Biochemist: The target is the bacterial leucine-responsive regulatory protein: MAMDALDRNLLADLAADGRISYAELGRKYGLTRVGIKARVEKLRDEGIIERFTVVINPEKIGKNVSAFFEIDVEPFSLDQLAEELSQEDVVENLYLMTGASTLHMHALLEDMGHLERFVLDRIYSKRGIIRVRTHVILRRYKSRRGGARL

The starting design is a 93-residue minibinder: QEEREAFLEEESRRQARRVRRLYLALRRLKPSSLLSIEVDKRKPEVRIFEPDSPTPALVVDLRDEADVDEKKEELYARAKEERRREEEEEERQ

This is the structural model for those sequences.
């Protein structure tokens, strides 16, 4: 998979502003709109660009509690539990980690009542769960929810 | 086999209700007062941690109704004290 300097520049510009037009990129780099479009489509087809999306401010949509979970699971249940948890709309990130806890999960909830229901109904209740440790995040100093940056 | 599974299911439901009651008490505290809560299904128990301490402030035995009630009341008392302190600070401003 070969990226040239222009491809890297396009990625940086799109990561900063996903709505920048191909015409504007063409003017910036001395290419036609069609030429830029072709490069971006190649980056998507090769999977270098995974998706275009938006970054939403959770507080503005009523998601006022952010929580981190450390979840110990029985080894035979790991894949099933990870798949089920990854389907929950409130789950922002889910990772299999080295160390003491098997799964590390971040979720965005409406309030503490929603957190309680999620923990009890969606985590604690599942077979294969050994232990759930919940940390409420007090303040976000930095969060990059849009994936990799160059 | 069936009787054993029915007993374990009922015990699990009792423990889940006890965890819920502890969560209801915890909801009276500000999130900044509780950094973490750990629910362990095997022991079973709940551990509640304060900021800056690796040692749990409360350990609740989920098999012991009296312990659950006692620790729940302890959380209510803490929430009441926190509210009093906050009201005093606001009046000073």
């Amino acid at each position: 998979m070969a990226m040239d300097a222009l491809d890297r520049n396009l990625l940086a510009d799109l990561a900063a502003d996903g709505r920048i037009s191909y015409a504007e990129l063409g003017r910036k780099y001395g290419l036609t709109r069609v030429g830029i479009k072709a490069r971006v489509e190649k980056l998507r087809d090769e999977g270098i660009i995974e998706r275009f999306t938006v970054v939403i401010n959770p507080e503005k949509i009523g998601k006022n509690v952010s929580a981190f979970f450390e979840i110990d699971v029985e080894p035979f249940s790991l894949d099933q539990l990870a798949e089920e948890l990854s389907q929950e709309d409130v789950v922002e990130n889910l990772y299999l980690m080295t160390g003491a806890s098997t799964l590390h999960m971040h979720a965005l909830l409406e309030d503490m009542g929603h957190l309680e229901r999620f923990v009890l109904d969606r985590i604690y209740s599942k077979r294969g769960i050994i232990r759930v440790r919940t940390h409420v995040i007090l303040r976000r100093y930095k969060s990059r929810r849009g994936g990799a940056r160059l | 086999q069936e009787e054993r599974e029915a007993f374990l299911e009922e015990e699990s439901r009792r423990q889940a209700r006890r965890v819920r009651r502890l969560y209801l008490a915890l909801r009276r505290l500000k999130p900044s007062s509780l950094l973490s809560i750990e629910v362990d299904k095997r022991k079973p128990e709940v551990r509640i941690f304060e900021p800056d301490s690796p040692t749990p402030a409360l350990v609740v035995d989920l098999r012991d109704e009296a312990d659950v009630d006692e620790k729940k009341e302890e959380l209510y008392a803490r929430a009441k004290e926190e509210r009093r302190r906050e009201e005093e600070e606001e009046e000073r401003q």

How does it sit?

Structural biologist: All the structures and binding effects here come from computation, not measurement. The binder's first strand pairs with target residues V132 to H135, the following loop meets target Y124 and I130, and its first helix lies against the target helix bearing E116 and L120. Residues numbered above 100 are always the target's.

Biochemist: The first step is F49→Y, in the binder's second strand, where phenylalanine rests against R133. It would impair recognition: true?

Structural biologist: Not true; predicted recognition stays steady. Tyrosine trades the packing for a hydrogen bond to R133, apparently an even exchange. The starting design remains the template, our best so far.

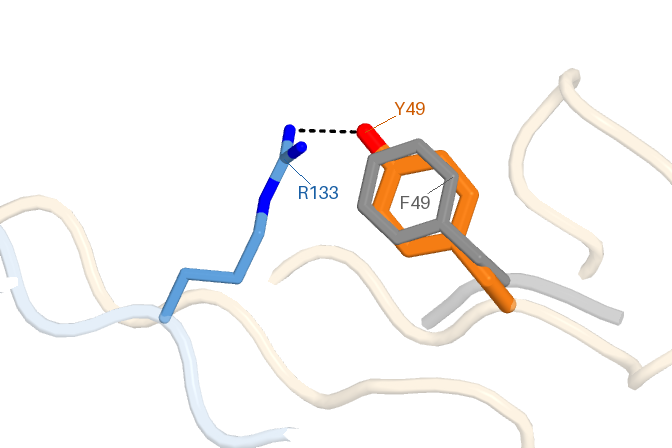
F49→Y beside target R133, with the old side chain gray, the new one orange and target residues blue. In every panel, a dashed line is a polar contact in that particular model; a bond that most other predictions lack is treated as absent in the text.

Biochemist: Binder E10, in the first helix, has no steady target contact. Is E10→R favourable?

Structural biologist: Neutral, by prediction. Arginine finds no lasting partner either, so the template stands.

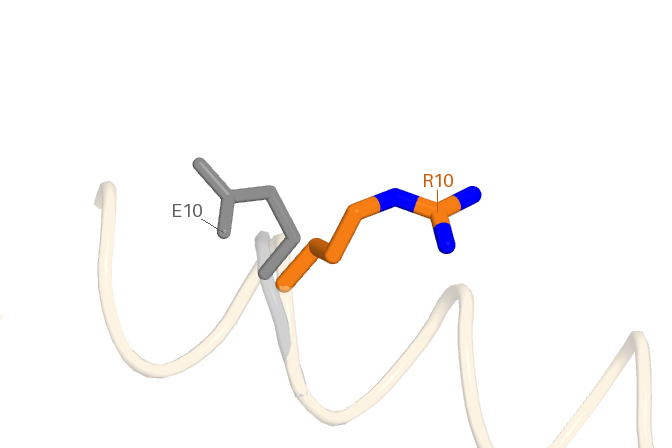
E10→R, with no target residue near enough to draw.

Biochemist: On that helix, R20 touches L120 and forms a salt bridge with E116. Does R20→K improve binding?

Structural biologist: No, modelled binding is on a par. Lysine keeps L120 but loses E116, while binder V19 gains contact with Y124, perhaps compensating. R20 stays.

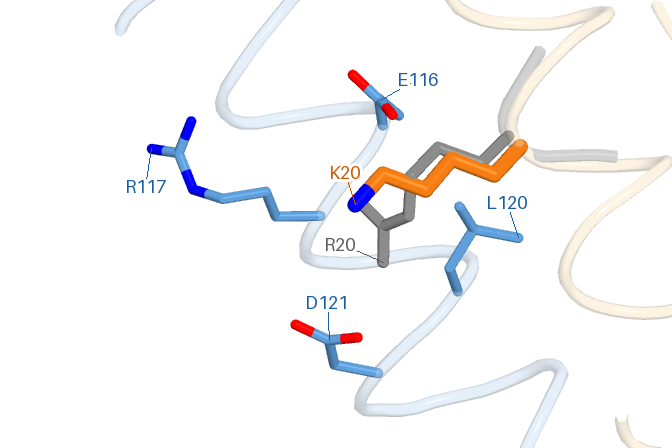
R20→K with target E116, R117, L120 and D121.

Biochemist: Nearby, binder L24 only grazes E116. Is L24→R better, worse or the same?

Structural biologist: Better, as computed. Arginine forms a salt bridge with E116, and V19 again reaches Y124. A positive charge probably suits this acidic neighbour better than a hydrocarbon does. R24 joins the template.

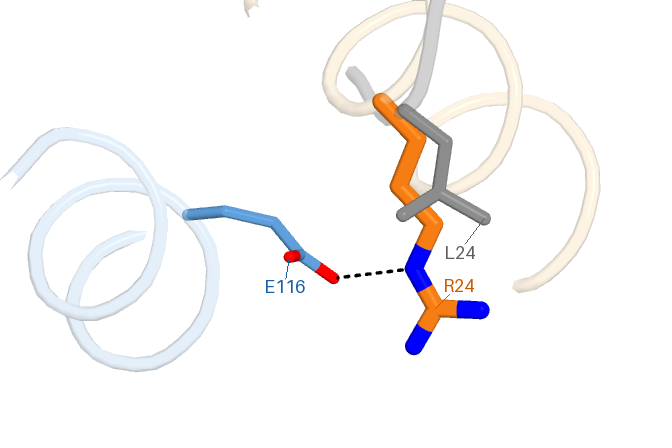
L24→R with target E116.

Biochemist: The helix's Y23 lies against E116, V119 and L120 and hydrogen-bonds to T134. What would you expect from Y23→F?

Structural biologist: Expect roughly unchanged binding. Phenylalanine retains only E116 and V119, suggesting that the hydroxyl's bond adds little here. The template keeps tyrosine.

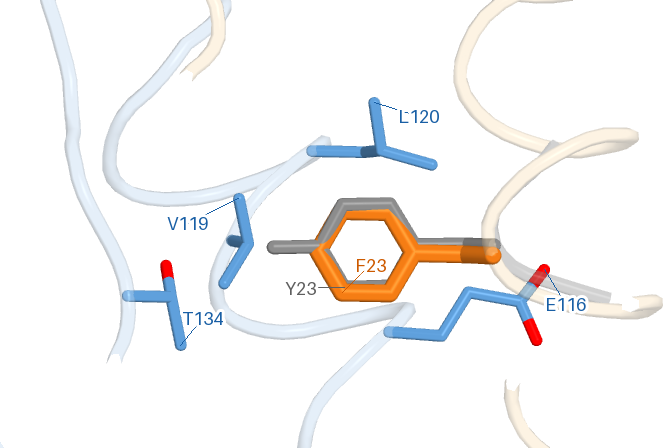
Y23→F with target E116, V119, L120 and T134.

Biochemist: Now E10→R, A16→F and V39→L together. In the helix, E10 has no partner and A16 touches Y124; in the strand, V39 touches Y124 and pairs with V132's backbone. Recognition would suffer: true?

Structural biologist: Not true; it is predicted to improve, and all three are carried forward. F16 spans L120 and Y124, L39 keeps valine's contacts, and R10 stays free. Binder R20 loses its packing against E116, and Y23 its bond to T134. Fuller hydrophobic coverage around Y124 may explain the gain, but no single substitution can take the credit.

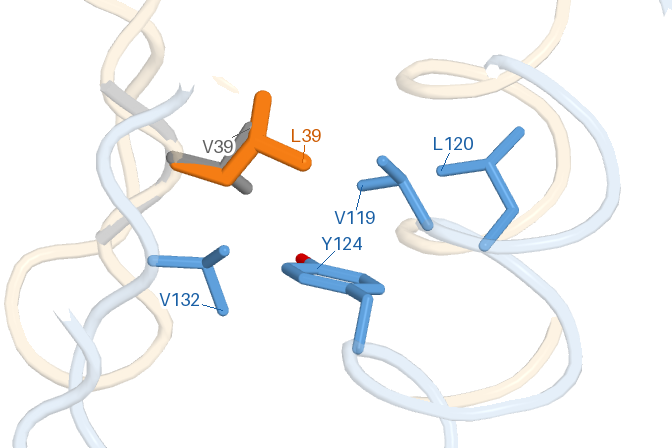
V39→L with target V119, L120, Y124 and V132.

Biochemist: Binder I37 and L39 pair with the backbones of T134 and V132. K41, in the loop, touches Y124 and I129 and hydrogen-bonds to the backbones of Y124, K126 and I130. Is combining I37→L, L39→I and K41→E favourable?

Structural biologist: No, strongly unfavourable in the prediction, so it is dropped. The variant cannot be placed reliably on the target. Reversing the charge at 41 is a plausible cause, but this step cannot separate the three.

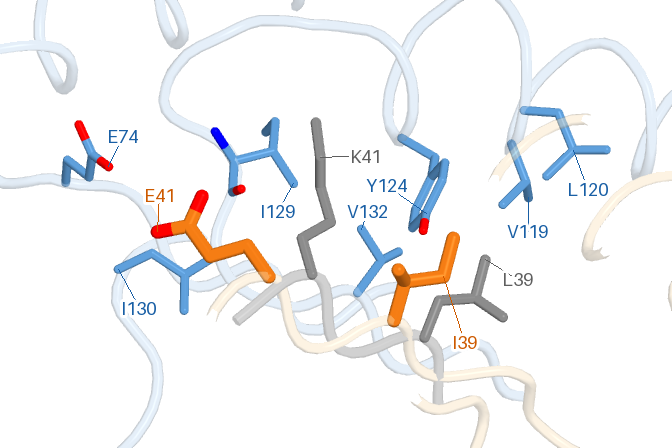
K41→E and L39→I, laid onto the earlier design's pose, with target residues including Y124, I129, I130 and V132.

Biochemist: R27, in the binder's helix, touches M112 and G113 and bridges to E116, though it sits near the similarly charged R117. Does R27→L improve on the template?

Structural biologist: No, computed binding declines sharply, and R27 stays. Leucine touches M112 and E116, and some packing appears elsewhere, but the salt bridge is gone. That attraction probably outweighs any repulsion from R117.

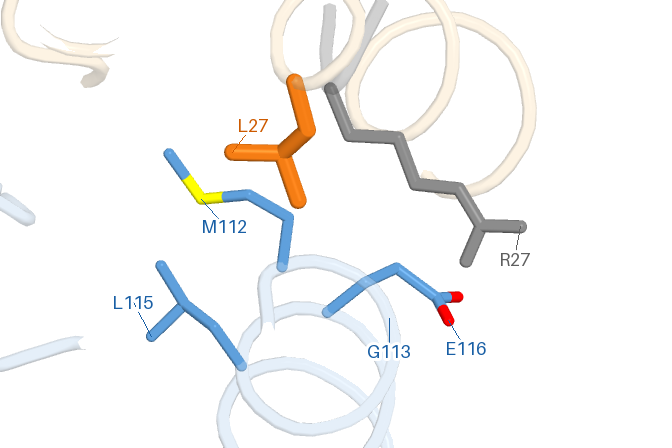
R27→L with target M112, G113, L115 and E116.

Biochemist: Binder R20 now touches L120 and bridges to D121, L39 meets Y124 and V132, and K41 holds the backbone around K126. With R20→F, L39→Q and K41→L, is binding better, worse or the same?

Structural biologist: Far worse, by prediction, with no dependable bound arrangement to inspect. Removing two positive charges and putting a polar group beside a hydrophobic patch could each contribute. None is kept.

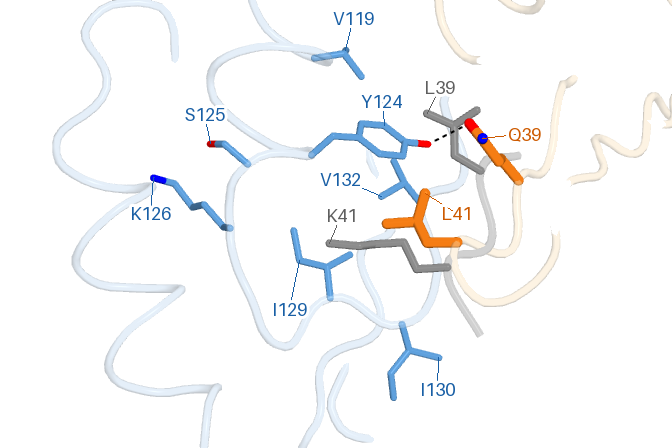
K41→L and L39→Q with target residues including Y124, K126, I130 and V132.

Biochemist: In this template, Y23 touches only E116. What would you expect from Y23→F now?

Structural biologist: Expect weaker binding, so tyrosine stays. Phenylalanine keeps E116 and adds L120, and binder D40 gains a salt bridge with R131. These contacts don't explain the decline.

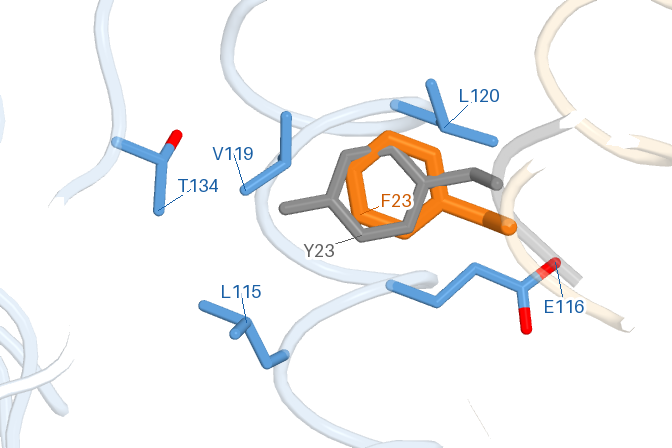
Y23→F with target L115, E116, V119, L120 and T134.

Biochemist: Binder F16 covers L120 and Y124. F16→W would impair recognition: true?

Structural biologist: True, predicted recognition is greatly impaired. Tryptophan meets Y124 and S125 but leaves L120, and binder V19 loses Y124. The larger ring seems to fit this patch poorly, and the template keeps F16.

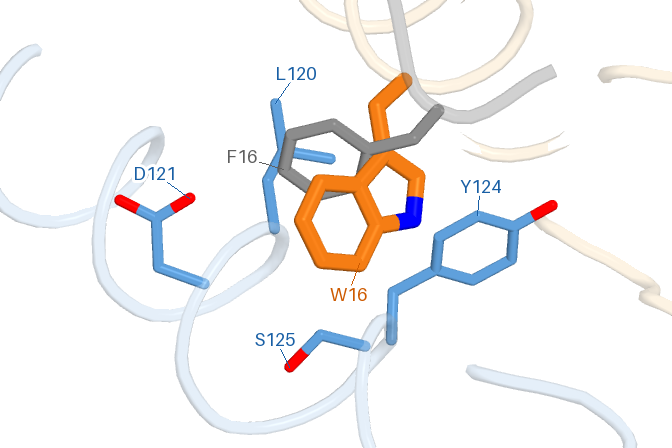
F16→W with target L120, D121, Y124 and S125.

Biochemist: Along the binder's strand, L35 brushes T134 and H135, E38 touches R133 and bridges to R131, and L39 meets Y124 and V132. Are L35→S, E38→Q and L39→M favourable together?

Structural biologist: Neutral, as modelled, and not adopted. S35 makes a backbone hydrogen bond to H135, Q38 swaps the salt bridge for a hydrogen bond to R133, and M39 adds V119 and L120. Binder D40 now bridges to R131, so gains and losses may cancel.

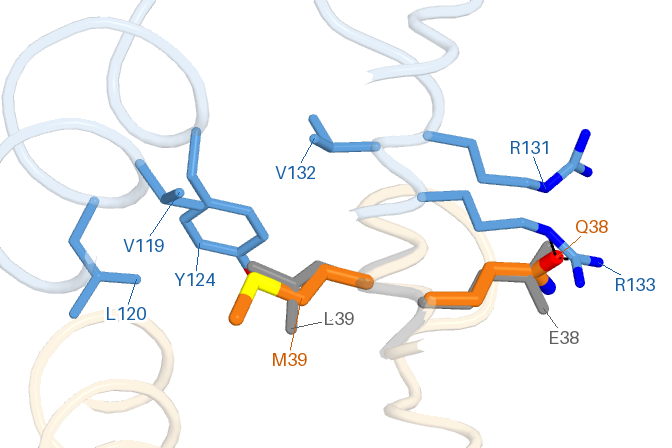
L39→M and E38→Q with target V119, L120, Y124, R131, V132 and R133.

Biochemist: Binder K41 bonds to the backbones of Y124, K126 and I130. Does K41→H improve binding?

Structural biologist: No, predicted binding falls steeply. Histidine keeps the bonds to Y124 and I130 but loses K126, and binder V19 slips off Y124. Lysine stays; its reach and positive tip probably suit the backbone carbonyls there.

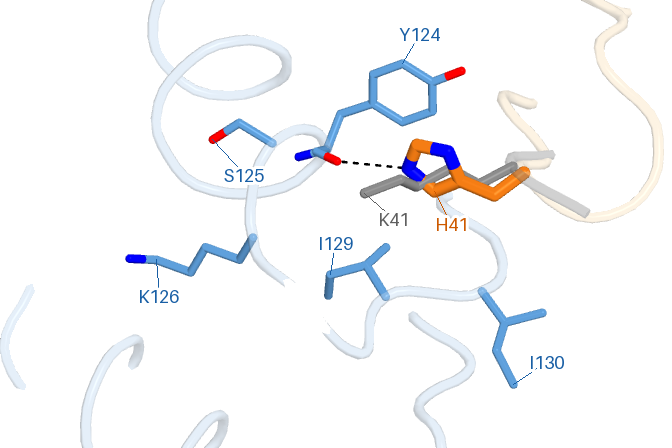
K41→H with target Y124, S125, K126, I129 and I130.

Biochemist: Binder F49 still rests against R133. Is F49→Y better, worse or the same on this template?

Structural biologist: The same, by computation, so F49 remains. This time tyrosine has no steady target contact, suggesting that the position contributes little.

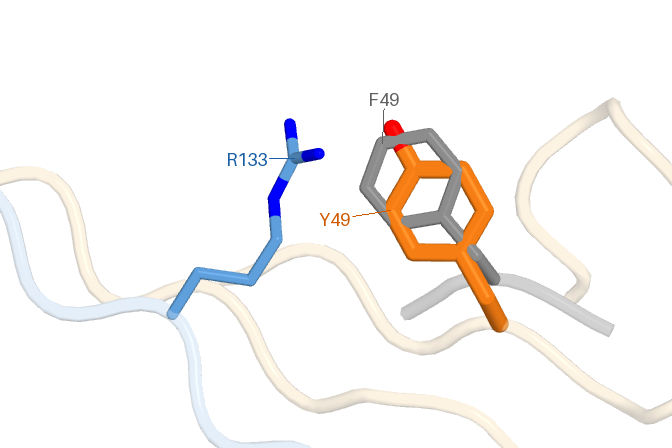
F49→Y with target R133.

Biochemist: What would you expect from R27→K, given arginine's contacts with M112 and G113 and its bridge to E116?

Structural biologist: Expect about equal binding, leaving the template as it is. Lysine loses G113 but keeps M112 and the salt bridge. Taken with the leucine result, that points to charge as the important feature.

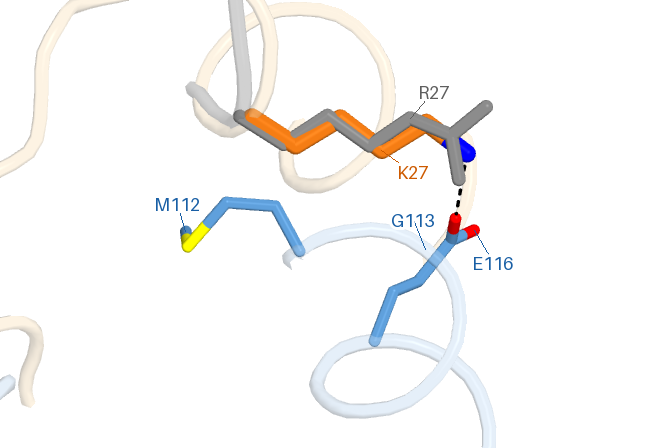
R27→K with target M112, G113 and E116.

Biochemist: Take K41→E alone, replacing the lysine that bonds to the backbones of Y124 and K126. Recognition would be impaired: true?

Structural biologist: True, and severely so in the prediction, which finds no trustworthy placement. Glutamate's side chain cannot donate those hydrogen bonds and would probably repel the carbonyl oxygens. It is discarded, and could by itself account for the earlier triple that contains it.

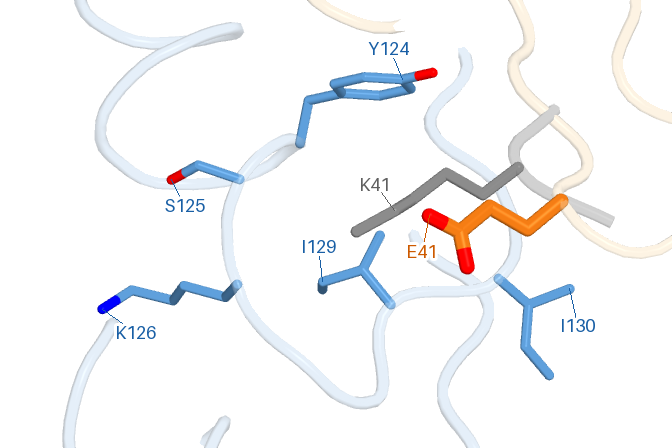
K41→E, laid onto the earlier design's pose, with target Y124, S125, K126, I129 and I130.

Biochemist: Binder L35 makes only glancing contact with T134 and H135. Is L35→K favourable?

Structural biologist: Yes, it is predicted to be, and K35 enters the template. It makes a backbone hydrogen bond to H135, perhaps reflecting better strand pairing. However, serine and the starting design's leucine also make that bond, so the contacts don't fully explain the gain.

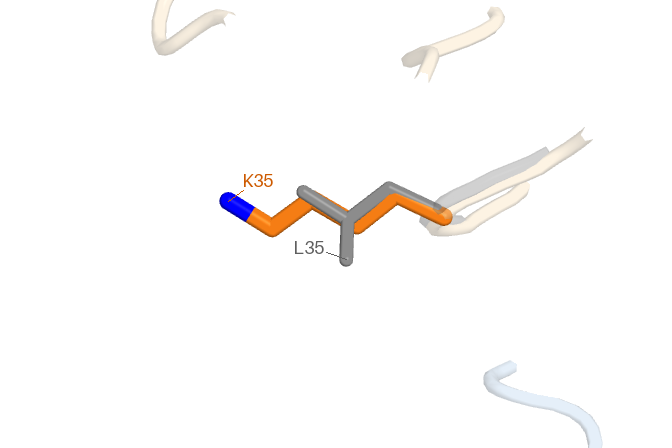
L35→K, with no target residue near enough to draw.

Biochemist: With K35 in place, binder Y23 still touches just E116. Does Y23→F improve binding here?

Structural biologist: No, computed binding is on a par, and Y23 stays. Phenylalanine adds contact with V119, apparently to little effect.

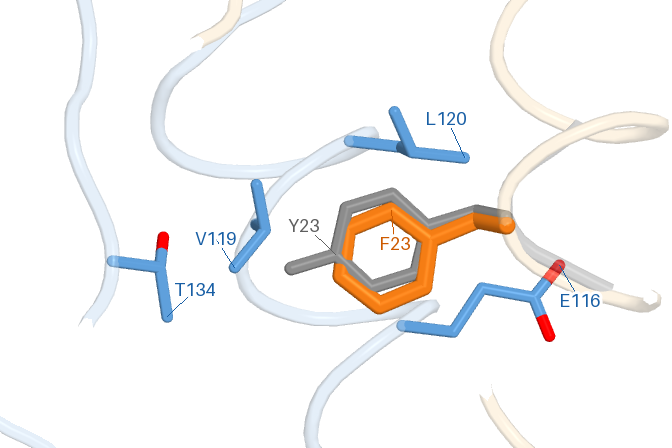
Y23→F with target E116, V119, L120 and T134.

Biochemist: Which design is best overall?

Structural biologist: The one carrying E10→R, A16→F, L24→R, L35→K and V39→L. It is predicted to bind far better than the start, with a confidently modelled interface.

Its sequence is: QEEREAFLERESRRQFRRVRRLYRALRRLKPSSLKSIELDKRKPEVRIFEPDSPTPALVVDLRDEADVDEKKEELYARAKEERRREEEEEERQ

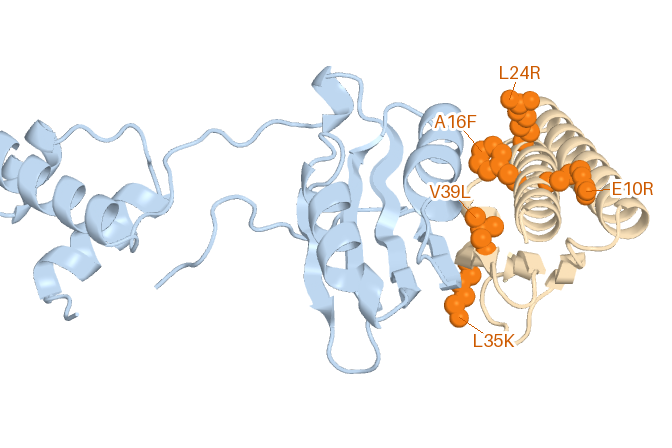
The final complex, with the target pale blue, the binder pale orange and side chains that differ from the start as orange spheres.

Biochemist: So what does this target want from a binder?

Structural biologist: The predictions favour a strand paired with the target's backbone through binder positions 35, 37 and 39, followed by lysine at 41 to reach the backbones of Y124 and K126. Lysine is also preferred to leucine at 35. Over target L120 and Y124, they favour hydrophobic side chains, here F16, V19 and L39 together. Facing acidic E116 and D121, they favour positive charges at 20, 24 and 27, with lysine tolerated at 20 and 27.

They argue against tryptophan at 16, leucine at 27, and histidine or glutamate at 41. Phenylalanine at 23 is neutral or harmful depending on the template, while the single substitutions at 10 and 49 make little predicted difference.